Design review of an antibody Fv against a bacterial flavin reductase-like protein

The target was a bacterial flavin reductase like domain-containing protein.

Target sequence: MVEYDDFRSGMRRLAAGVSIISTMGNDGPLGITATAVTSLSPDPPSVLCCVNKNLRVGNAIQDNRRFCLNMLRQEHHELARRFAGMDGHRGPDKFSEGGWVDLPSGTPALSDSLVSFDCELDRVIEAGTHYVLIGRITEIRLGELGNPLVYCDGTFSSLLPL

Starting heavy and light chains, each numbered sequentially: VH: QVQLVQSGAEVKKPGSSVKVSCKASGYTFTDYLMNWVRQAPGQGLEWMGEIYPGDGRAYYNEKFKAKATITADKSTSTAYMELSSLRSEDTAVYYCARRPTHFENYFDYWGQGTTVTVSS VL: DIQMTQSPSSLSASVGDRVTITCRASQDIYNELNWYQQKPGKAPKLLIYYADKLQSGVPSRFSGSGSGTDFTFTISSLQPEDIATYFCQQGEYNPLTFGGGTKVEIK

Predicted structure:
Amino acid sequence: MVEYDDFRSGMRRLAAGVSIISTMGNDGPLGITATAVTSLSPDPPSVLCCVNKNLRVGNAIQDNRRFCLNMLRQEHHELARRFAGMDGHRGPDKFSEGGWVDLPSGTPALSDSLVSFDCELDRVIEAGTHYVLIGRITEIRLGELGNPLVYCDGTFSSLLPL
Amino acid sequence: QVQLVQSGAEVKKPGSSVKVSCKASGYTFTDYLMNWVRQAPGQGLEWMGEIYPGDGRAYYNEKFKAKATITADKSTSTAYMELSSLRSEDTAVYYCARRPTHFENYFDYWGQGTTVTVSS
Amino acid sequence: DIQMTQSPSSLSASVGDRVTITCRASQDIYNELNWYQQKPGKAPKLLIYYADKLQSGVPSRFSGSGSGTDFTFTISSLQPEDIATYFCQQGEYNPLTFGGGTKVEIK
């Protein structure tokens, strides 16, 4: 079996775009920084993301059946730290920074993201420590072009064109 | 195995400063958040702040923001907390404590504590 | 700041007794409640995390339950080595906060 520290060391090599998954809970907005996200299918239009089973955000998404996937710009690195629990803000206080708007679905979205995908929860798969959440995209809020925020080797970074 | 070993007890005069160390072993130091917790004599526990050694950023309980400076040295796997302008009410045991994974807010391993005594 | 109110502040019980400690949060903290044991002169030790999950190596006589604002910690059969102060701690809101502690003694 692979040791946990070896697993973590290997996963640090995975360069990933950074997103914030957002939803509306009973007591206000909830959100979390995520790198385990991907396009799933164009037909139906869908995305996949993974959320730790113990976190409130995953259970809120299952209850209200909606989430927004907000793909981040390089300028959002401080906001990414906030929603990753790295700046000392927790719960609804995370939303005190950033331009958050409510979509017609009632789901909070980041107004200046690269793109926000408003999703209806299609399927939940429990896999080890995480839920796999499959979302059917119901609305796309396309932002202006810009450099994406990337996470690799424990560091938030930006892309350089080759 | 995870181990957090702190520097020894300190006796200080008011107005001076002290720097407490916490040496980590048995895990990848830059992958986990290191926290500081104080316990004044006969009192409960108070969370003071944390550092992520991977990026060197520290965040503080507002109550201690002017008192404490938290740093980390990746090359020695050691976290530090410096307390400035010491006063008698800063007399306490100071613990380092680790959070086990990203986004989890419990402390799975603790150092043995460092007693700081401030007296004239 | 989230206030964590522990009850009782102290108790005495006999070996073999069932011991129950409660912790109330000033607002909903979901399952972000942890329990620690601190023996005299020693560092705290994690016993329970996420309200009801037992840390590896902790005896099964220790358990936790609850969610939202009301939480319970139980020692099913008190042992002499369980003399300690027990603390709850919430992880949902900044700053992270601890209960005032419950001192457990043997009669």
């Amino acid at each position: 079996m692979v040791e946990y520290d070896d697993f973590r060391s290997g996963m640090r090599r995975l360069a990933a775009g950074v997103s914030i998954i957002s939803t509306m809970g009973n007591d206000g907005p909830l959100g979390i920084t995520a790198t385990a996200v991907t396009s799933l299918s164009p037909d139906p239009p869908s995305v996949l993301c993974c959320v730790n089973k113990n976190l409130r955000v995953g259970n809120a998404i299952q209850d209200n059946r909606r989430f927004c996937l907000n793909m981040l710009r390089q300028e959002h690195h401080e906001l990414a730290r906030r929603f990753a629990g790295m700046d000392g803000h927790r719960g609804p206080d995370k939303f005190s920074e950033g331009g958050w708007v409510d979509l017609p679905s009632g789901t909070p979205a980041l107004s200046d993201s690269l793109v926000s995908f408003d999703c209806e929860l299609d399927r939940v798969i429990e896999a080890g420590t995480h839920y796999v959440l499959i979302g059917r995209i119901t609305e796309i809020r396309l932002g202006e072009l810009g450099n994406p925020l990337v996470y690799c080797d424990g560091t938030f970074s930006s892309l350089l064109p080759l | 195995q995870v181990q957090l070993v702190q520097s020894g007890a300190e006796v200080k005069k008011p107005g001076s400063s002290v720097k407490v160390s916490c040496k980590a072993s048995g895990y990848t130091f830059t992958d986990y958040l290191m926290n500081w917790v104080r316990q004044a004599p006969g009192q409960g526990l108070e969370w003071m702040g944390e550092i992520y050694p991977g990026d060197g950023r520290a965040y503080y309980n507002e109550k201690f923001k002017a008192k404490a400076t938290i740093t980390a040295d990746k090359s020695t796997s050691t976290a530090y907390m410096e307390l400035s302008s010491l006063r008698s009410e800063d007399t306490a045991v100071y613990y380092c404590a680790r959070r086990p994974t990203h986004f989890e807010n419990y402390f799975d391993y603790w150092g043995q504590g460092t007693t700081v005594t401030v007296s004239s | 700041d989230i206030q964590m109110t522990q009850s009782p502040s102290s108790l005495s019980a006999s070996v073999g007794d069932r011991v129950t400690i409660t912790c109330r949060a000033s607002q909903d903290i979901y399952n972000e409640l942890n329990w620690y044991q601190q023996k005299p002169g020693k560092a705290p030790k994690l016993l329970i995390y996420y309200a009801d999950k037992l840390q590896s190596g902790v005896p099964s006589r220790f358990s936790g339950s609850g969610s939202g604002t009301d939480f319970t910690f139980t020692i099913s059969s008190l042992q002499p080595e369980d003399i300690a102060t027990y603390f709850c701690q919430q992880g949902e809101y900044n700053p992270l906060t601890f209960g005032g502690g419950t001192k457990v003694e043997i009669k």

All structures and binding effects described here were computed, and none was measured.

In the first step, heavy F103P shifted predicted binding favorably and was carried into the baseline. Phe103, in CDR-H3, had packed against target Ile32, Leu55 and Ala84. Proline kept the two aliphatic partners and gave up Ala84, while neighboring heavy Glu104 gained a hydrogen bond to target Asn52. This greasy patch apparently did not need an aromatic ring, and proline may have helped position the loop.

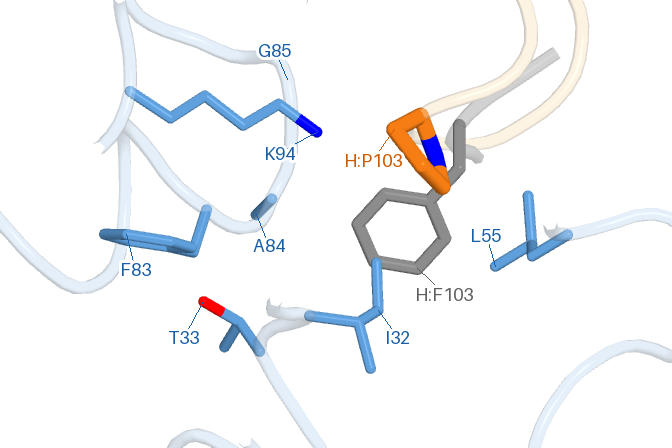
Heavy F103P near target Ile32, Leu55 and Ala84, with the old side chain gray, the new one orange and target residues blue. Only one of the repeated predictions is pictured each time, with dashes for its possible hydrogen bonds; the description keeps to bonds found in a majority of the models.

Relative to that baseline, heavy H102F made the predicted interaction stronger and was also kept. His102 had rested on target Ala84, whereas phenylalanine lay against Met86. Methionine's flexible, sulfur-containing side chain packs well on aromatic faces, which probably favored the nonpolar ring.

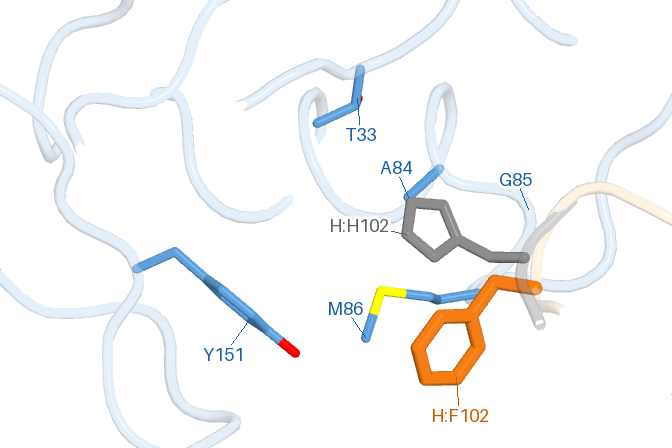
Heavy H102F with target Ala84, Gly85 and Met86.

The next step combined heavy Y52R with light Y93H and L96Y, and the model indicated a much weaker interface. The original residues had packed on target Met86, Pro92 and Arg90, respectively. The variant could not be placed on the target with confidence, so its contacts could not be read and no single substitution could be blamed. The baseline stood.

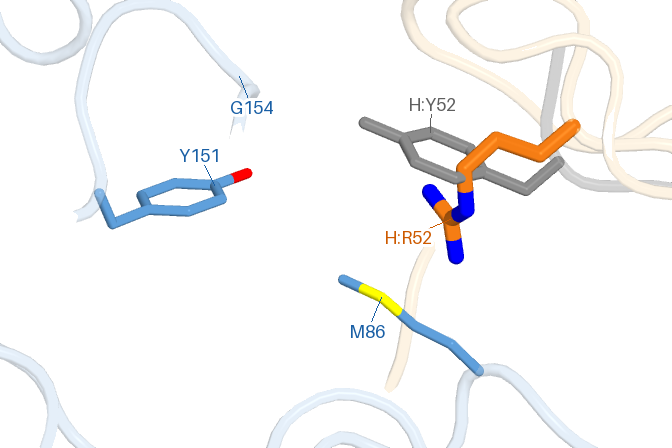
Heavy Y52R with target Met86, Tyr151 and Gly154.

Heavy R57S and F102L with light L96I, when placed in the baseline, shifted predicted binding sharply for the worse and were dropped. Ser57 lost the arginine's salt bridge to target Glu78, and Leu102 left Met86 and only grazed Ala84. Light Ile96 still packed on target Arg90. Heavy Pro103 picked up Ala84, but heavy Tyr32 came off Arg8 and heavy Glu104 lost a hydrogen bond to Asn54. The lost charge pair and aromatic packing were both plausible causes.

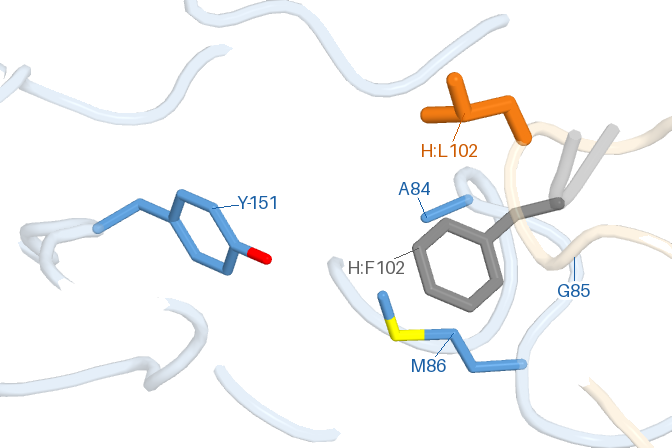
Heavy F102L with target Ala84, Gly85 and Met86.

On its own, light L96M made the predicted interaction much weaker and was discarded. Both leucine and methionine at this CDR-L3 position packed on target Arg90, so the contacts did not explain the drop. A branched side chain may support the arginine better than a long, flexible one.

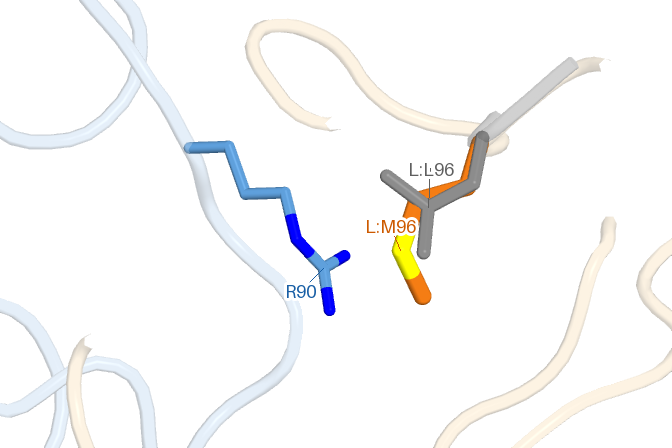
Light L96M beside target Arg90.

For heavy L33S and P103Q with light E32D, the model indicated a stronger interface, and all three entered the baseline. Gln103 packed on target Ile32, Leu55 and Ala84, as its methylene groups allow despite the polar tip. Heavy Ser33 gave up leucine's faint touch on target Gly85, and light position 32 had no stable target contact before or after. Heavy Tyr52 now packed on Gly85 and hydrogen-bonded to its backbone, while heavy Arg99 lost its bond to that backbone and heavy Tyr32 its packing on Arg8. The smaller serine may have let Tyr52 settle, but the credit could not be divided.

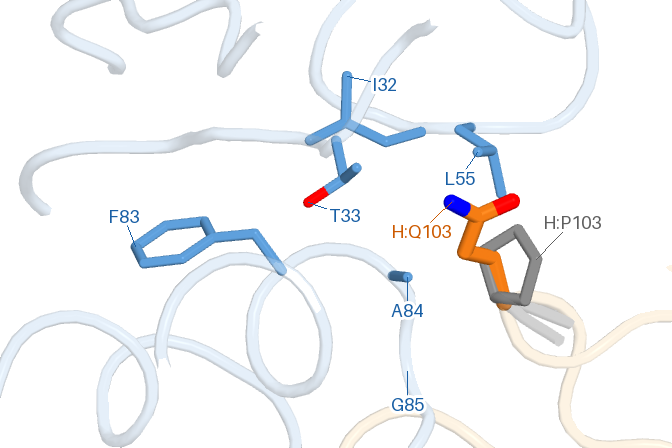
Heavy P103Q with target Ile32, Leu55 and Ala84.

Light Y30H, placed in the new baseline, left predicted binding about where it was and was not adopted. Like tyrosine, histidine at this CDR-L1 position hydrogen-bonded to target Asp27 and Arg56 and packed on Arg56. One polar ring seemed able to stand in for the other.

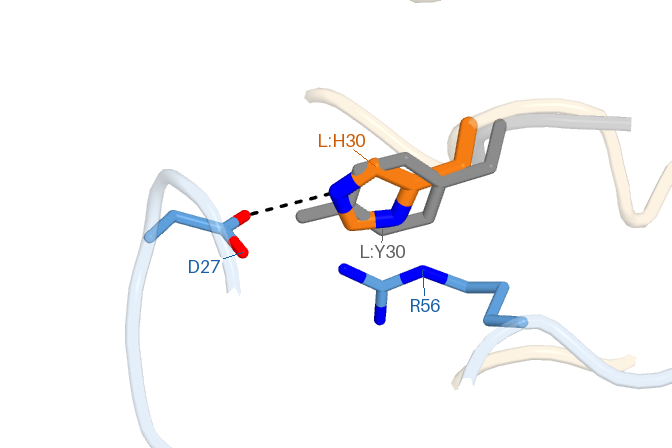
Light Y30H with target Asp27 and Arg56.

Relative to the baseline, heavy Y32N made the predicted interaction neither stronger nor weaker, so tyrosine stayed. It had only brushed target Tyr4 and Arg8, and asparagine still brushed Arg8. Heavy Arg98 came near the like-charged Arg8 without evident cost. The ring at this CDR-H1 position appeared to contribute little.

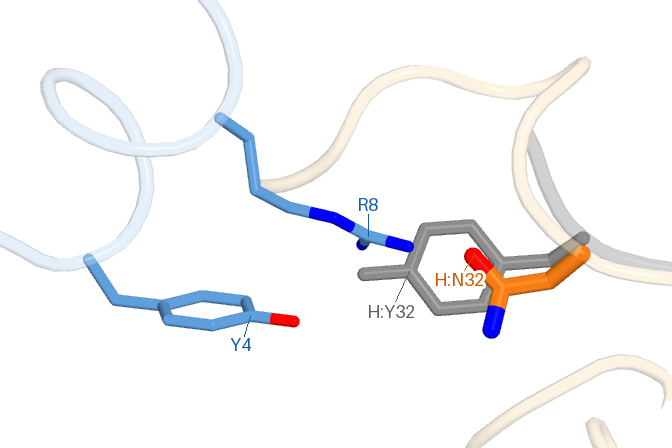
Heavy Y32N with target Tyr4 and Arg8.

According to the model, light Y30F left the interface about as strong as before, and the baseline was unchanged. Removing the hydroxyl removed the hydrogen bonds to target Asp27 and Arg56, but phenylalanine packed against both residues. Together with the histidine result, this suggested that ring packing was sufficient here.

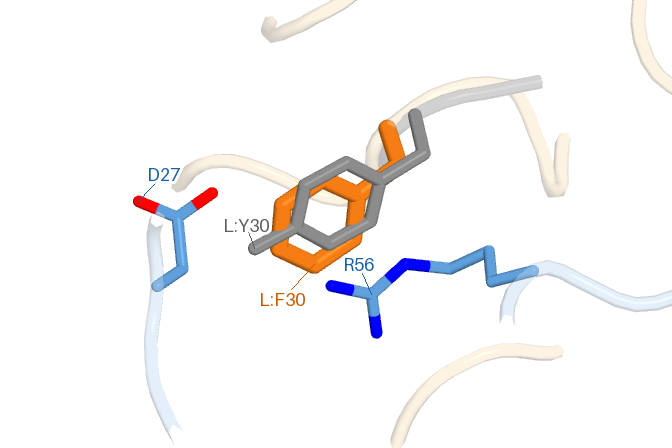
Light Y30F with target Asp27 and Arg56.

Heavy T28Y and Y59W with light Y50G shifted predicted binding unfavorably and were set aside. Heavy Tyr28 reached the target where threonine had not, hydrogen-bonding to Ser9 and packing on Ser9 and Arg12. Trp59 kept the tyrosine's packing on target Asp87 and Gly88. However, light Gly50 had no side chain to cover target Asn54, and heavy Tyr52 lost its packing on Gly85. These losses may have outweighed the new contacts.

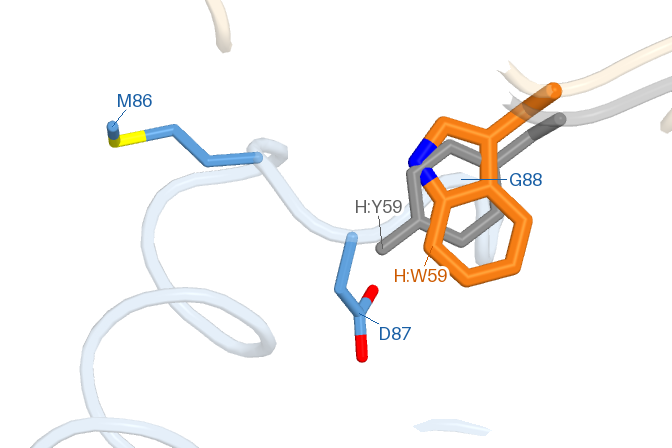
Heavy Y59W with target Met86, Asp87 and Gly88.

Together, heavy Y32A and R99Y with light K53H made the predicted interaction much weaker than the baseline and were not kept. Locally, much looked attractive. Heavy Tyr99 replaced a like-charge approach to target Arg90 with a hydrogen bond, light His53 hydrogen-bonded to the previously grazed Asn54, and heavy Ala32 shed only faint contacts. Elsewhere, heavy Phe102 lost its packing on target Gly85 and heavy Glu104 its bond to Asn54. Light Tyr30 traded its bond to target Asp27 for one to Asn59, and light Tyr93 gained Gly91. The spread of changes suggested a disturbed fit, with no identifiable culprit.

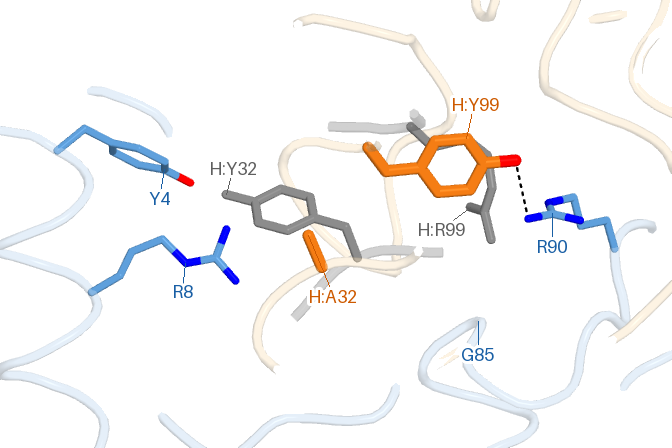
Heavy R99Y and Y32A with target Tyr4, Arg8, Gly85 and Arg90.

The model found that light L96I alone left the interface intact, and leucine was retained. Isoleucine packed on target Arg90 just as leucine had. This fitted a preference for branched aliphatic residues over methionine. It also pointed toward the heavy substitutions as the trouble in the earlier combination with R57S and F102L, although the baseline had since changed.

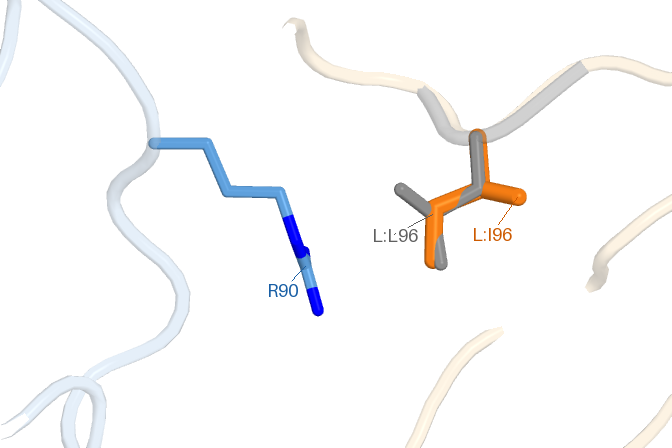
Light L96I beside target Arg90.

Heavy R57M, placed in the baseline, shifted predicted binding unfavorably and was rejected. Arg57, in CDR-H2, had formed a salt bridge with target Glu78 while lying near the positive Arg81. Methionine removed both the attraction and the repulsion and found no stable contact. The salt bridge was apparently worth more than the repulsion cost.

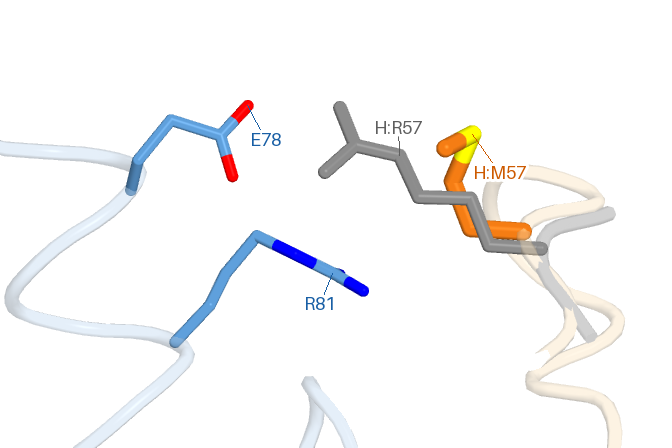
Heavy R57M with target Glu78 and Arg81.

Relative to the baseline, heavy T28Q with light Y50W and N94F made the predicted interaction weaker, and none was carried forward. Heavy Gln28 gained packing on target Arg12, and light Trp50 covered Leu55 as well as Asn54. Light Phe94 packed on target Gly88 and Arg90 but could not make asparagine's hydrogen bonds to the Gly88 backbone and to Arg90. Heavy Glu50 also lost its salt bridge to Arg90, and heavy Tyr59 and Phe102 lost packing on Gly88 and Gly85, respectively. Heavy Gln103 gained hydrogen bonds to Ala84 and Arg90, but disruption of the existing polar network around Arg90 was a plausible cause of the decline.

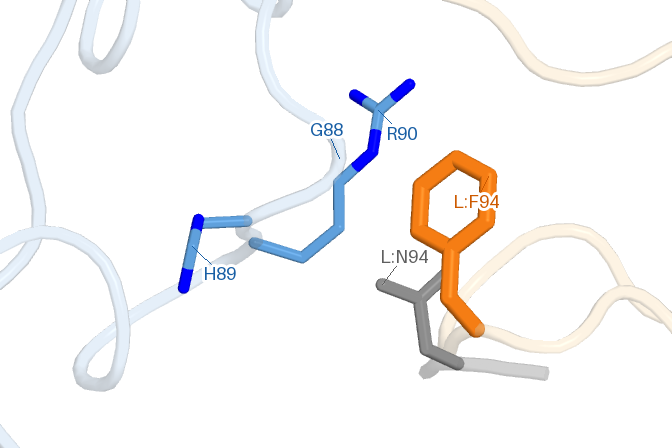
Light N94F with target Gly88, His89 and Arg90.

With heavy T28K, D55S and F102L, the model indicated a much weaker interface, so the baseline held. Lys28 packed on target Arg12, bringing positive charges together. Ser55 lost the aspartate's salt bridge to target Arg81, and Leu102 kept Met86 but lost Gly85. Each change had a chemical drawback, and their shares could not be separated.

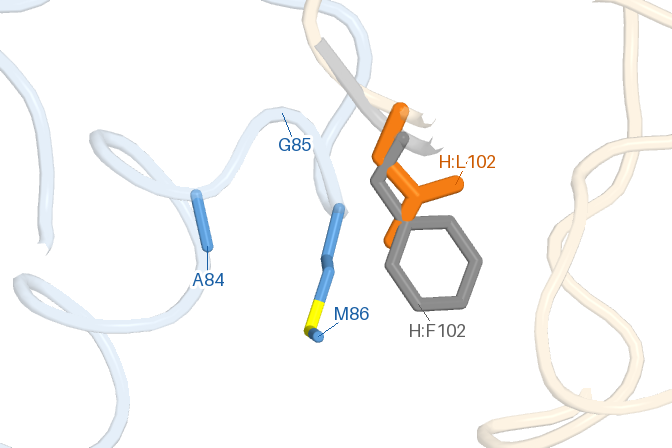
Heavy F102L with target Ala84, Gly85 and Met86.

Heavy R99N left predicted binding essentially where it was and was not adopted. Asparagine removed the like-charge approach to target Arg90 but made no lasting contact of its own. The repulsion may have cost little because heavy Glu50 already offset the charge of Arg90.

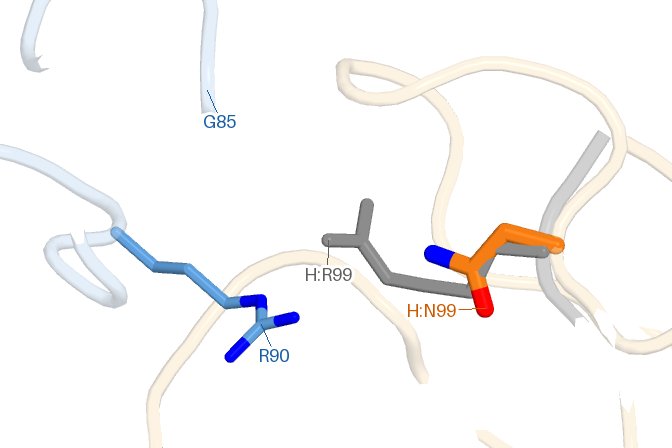
Heavy R99N with target Gly85 and Arg90.

Finally, light Y50T made the predicted interaction much weaker than the baseline and was discarded. Tyr50, in CDR-L2, had packed on target Asn54, which threonine hardly reached. Heavy Glu104 also lost its hydrogen bond to target Asn52, and a new bond from heavy Gln103 to the Ala84 backbone did not compensate. The tyrosine may both cover Asn54 and support CDR-H3. Bulk alone was no guarantee, since the combination containing tryptophan here had also fared worse.

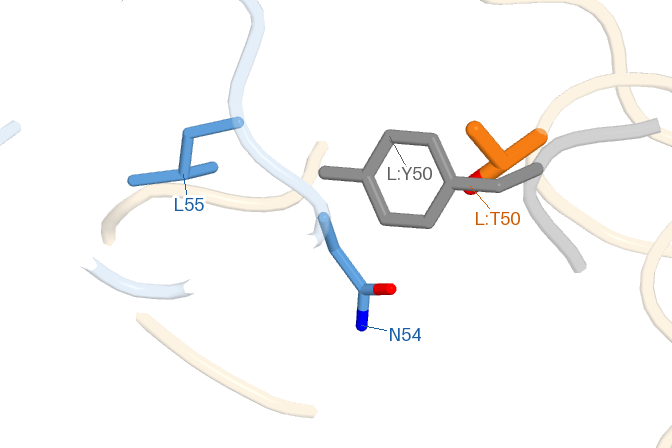
Light Y50T with target Asn54 and Leu55.

The best design overall carried heavy L33S, H102F and F103Q (by way of proline) and light E32D. It was predicted to bind far better than the start, with a confidently modelled interface.

Final sequences: VH: QVQLVQSGAEVKKPGSSVKVSCKASGYTFTDYSMNWVRQAPGQGLEWMGEIYPGDGRAYYNEKFKAKATITADKSTSTAYMELSSLRSEDTAVYYCARRPTFQENYFDYWGQGTTVTVSS VL: DIQMTQSPSSLSASVGDRVTITCRASQDIYNDLNWYQQKPGKAPKLLIYYADKLQSGVPSRFSGSGSGTDFTFTISSLQPEDIATYFCQQGEYNPLTFGGGTKVEIK

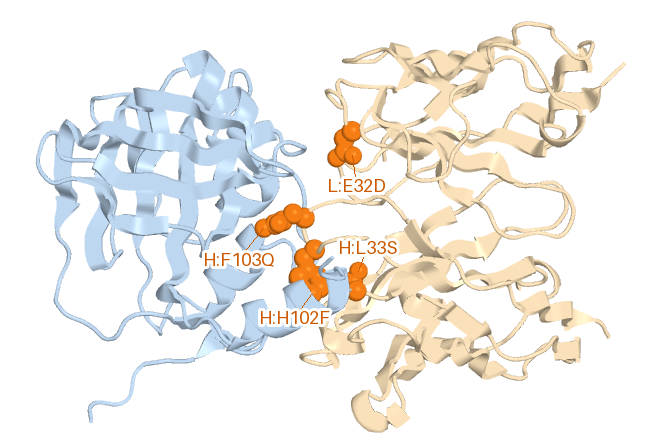
The final complex, with the target pale blue, the binder pale orange and side chains that differ from the start as orange spheres.

Overall, the predictions favored aromatic packing on target Gly85 and Met86, supplied by heavy Phe102 and Tyr52, and a tyrosine at light 50 against target Asn54. Beside target Ile32 and Leu55, heavy 103 did better with proline than phenylalanine, and the best design had glutamine. Target Arg90 was held by heavy Glu50 and Asn105 and light Asn94, with leucine or isoleucine favored at light 96. Heavy Arg57 was worth keeping opposite target Glu78. The other salt bridges, heavy Asp31 to Arg8 and Arg12, heavy Asp55 to Arg81 and light Glu92 to Arg56, were never tested alone, nor were heavy Glu104's bonds to Asn52 and Asn54. Light 30 accepted each ring tried, and heavy 32 and 99 each tolerated asparagine.

The predictions argued against methionine at light 96 or heavy 57 and threonine at light 50. Less certainly, because the evidence came from combinations, they disfavored leucine at heavy 102, serine at heavy 55 and phenylalanine at light 94. New contacts from heavy 28 and the removal of like-charge approaches never brought a net predicted gain, so preserving the existing packing and salt bridges looked the better priority.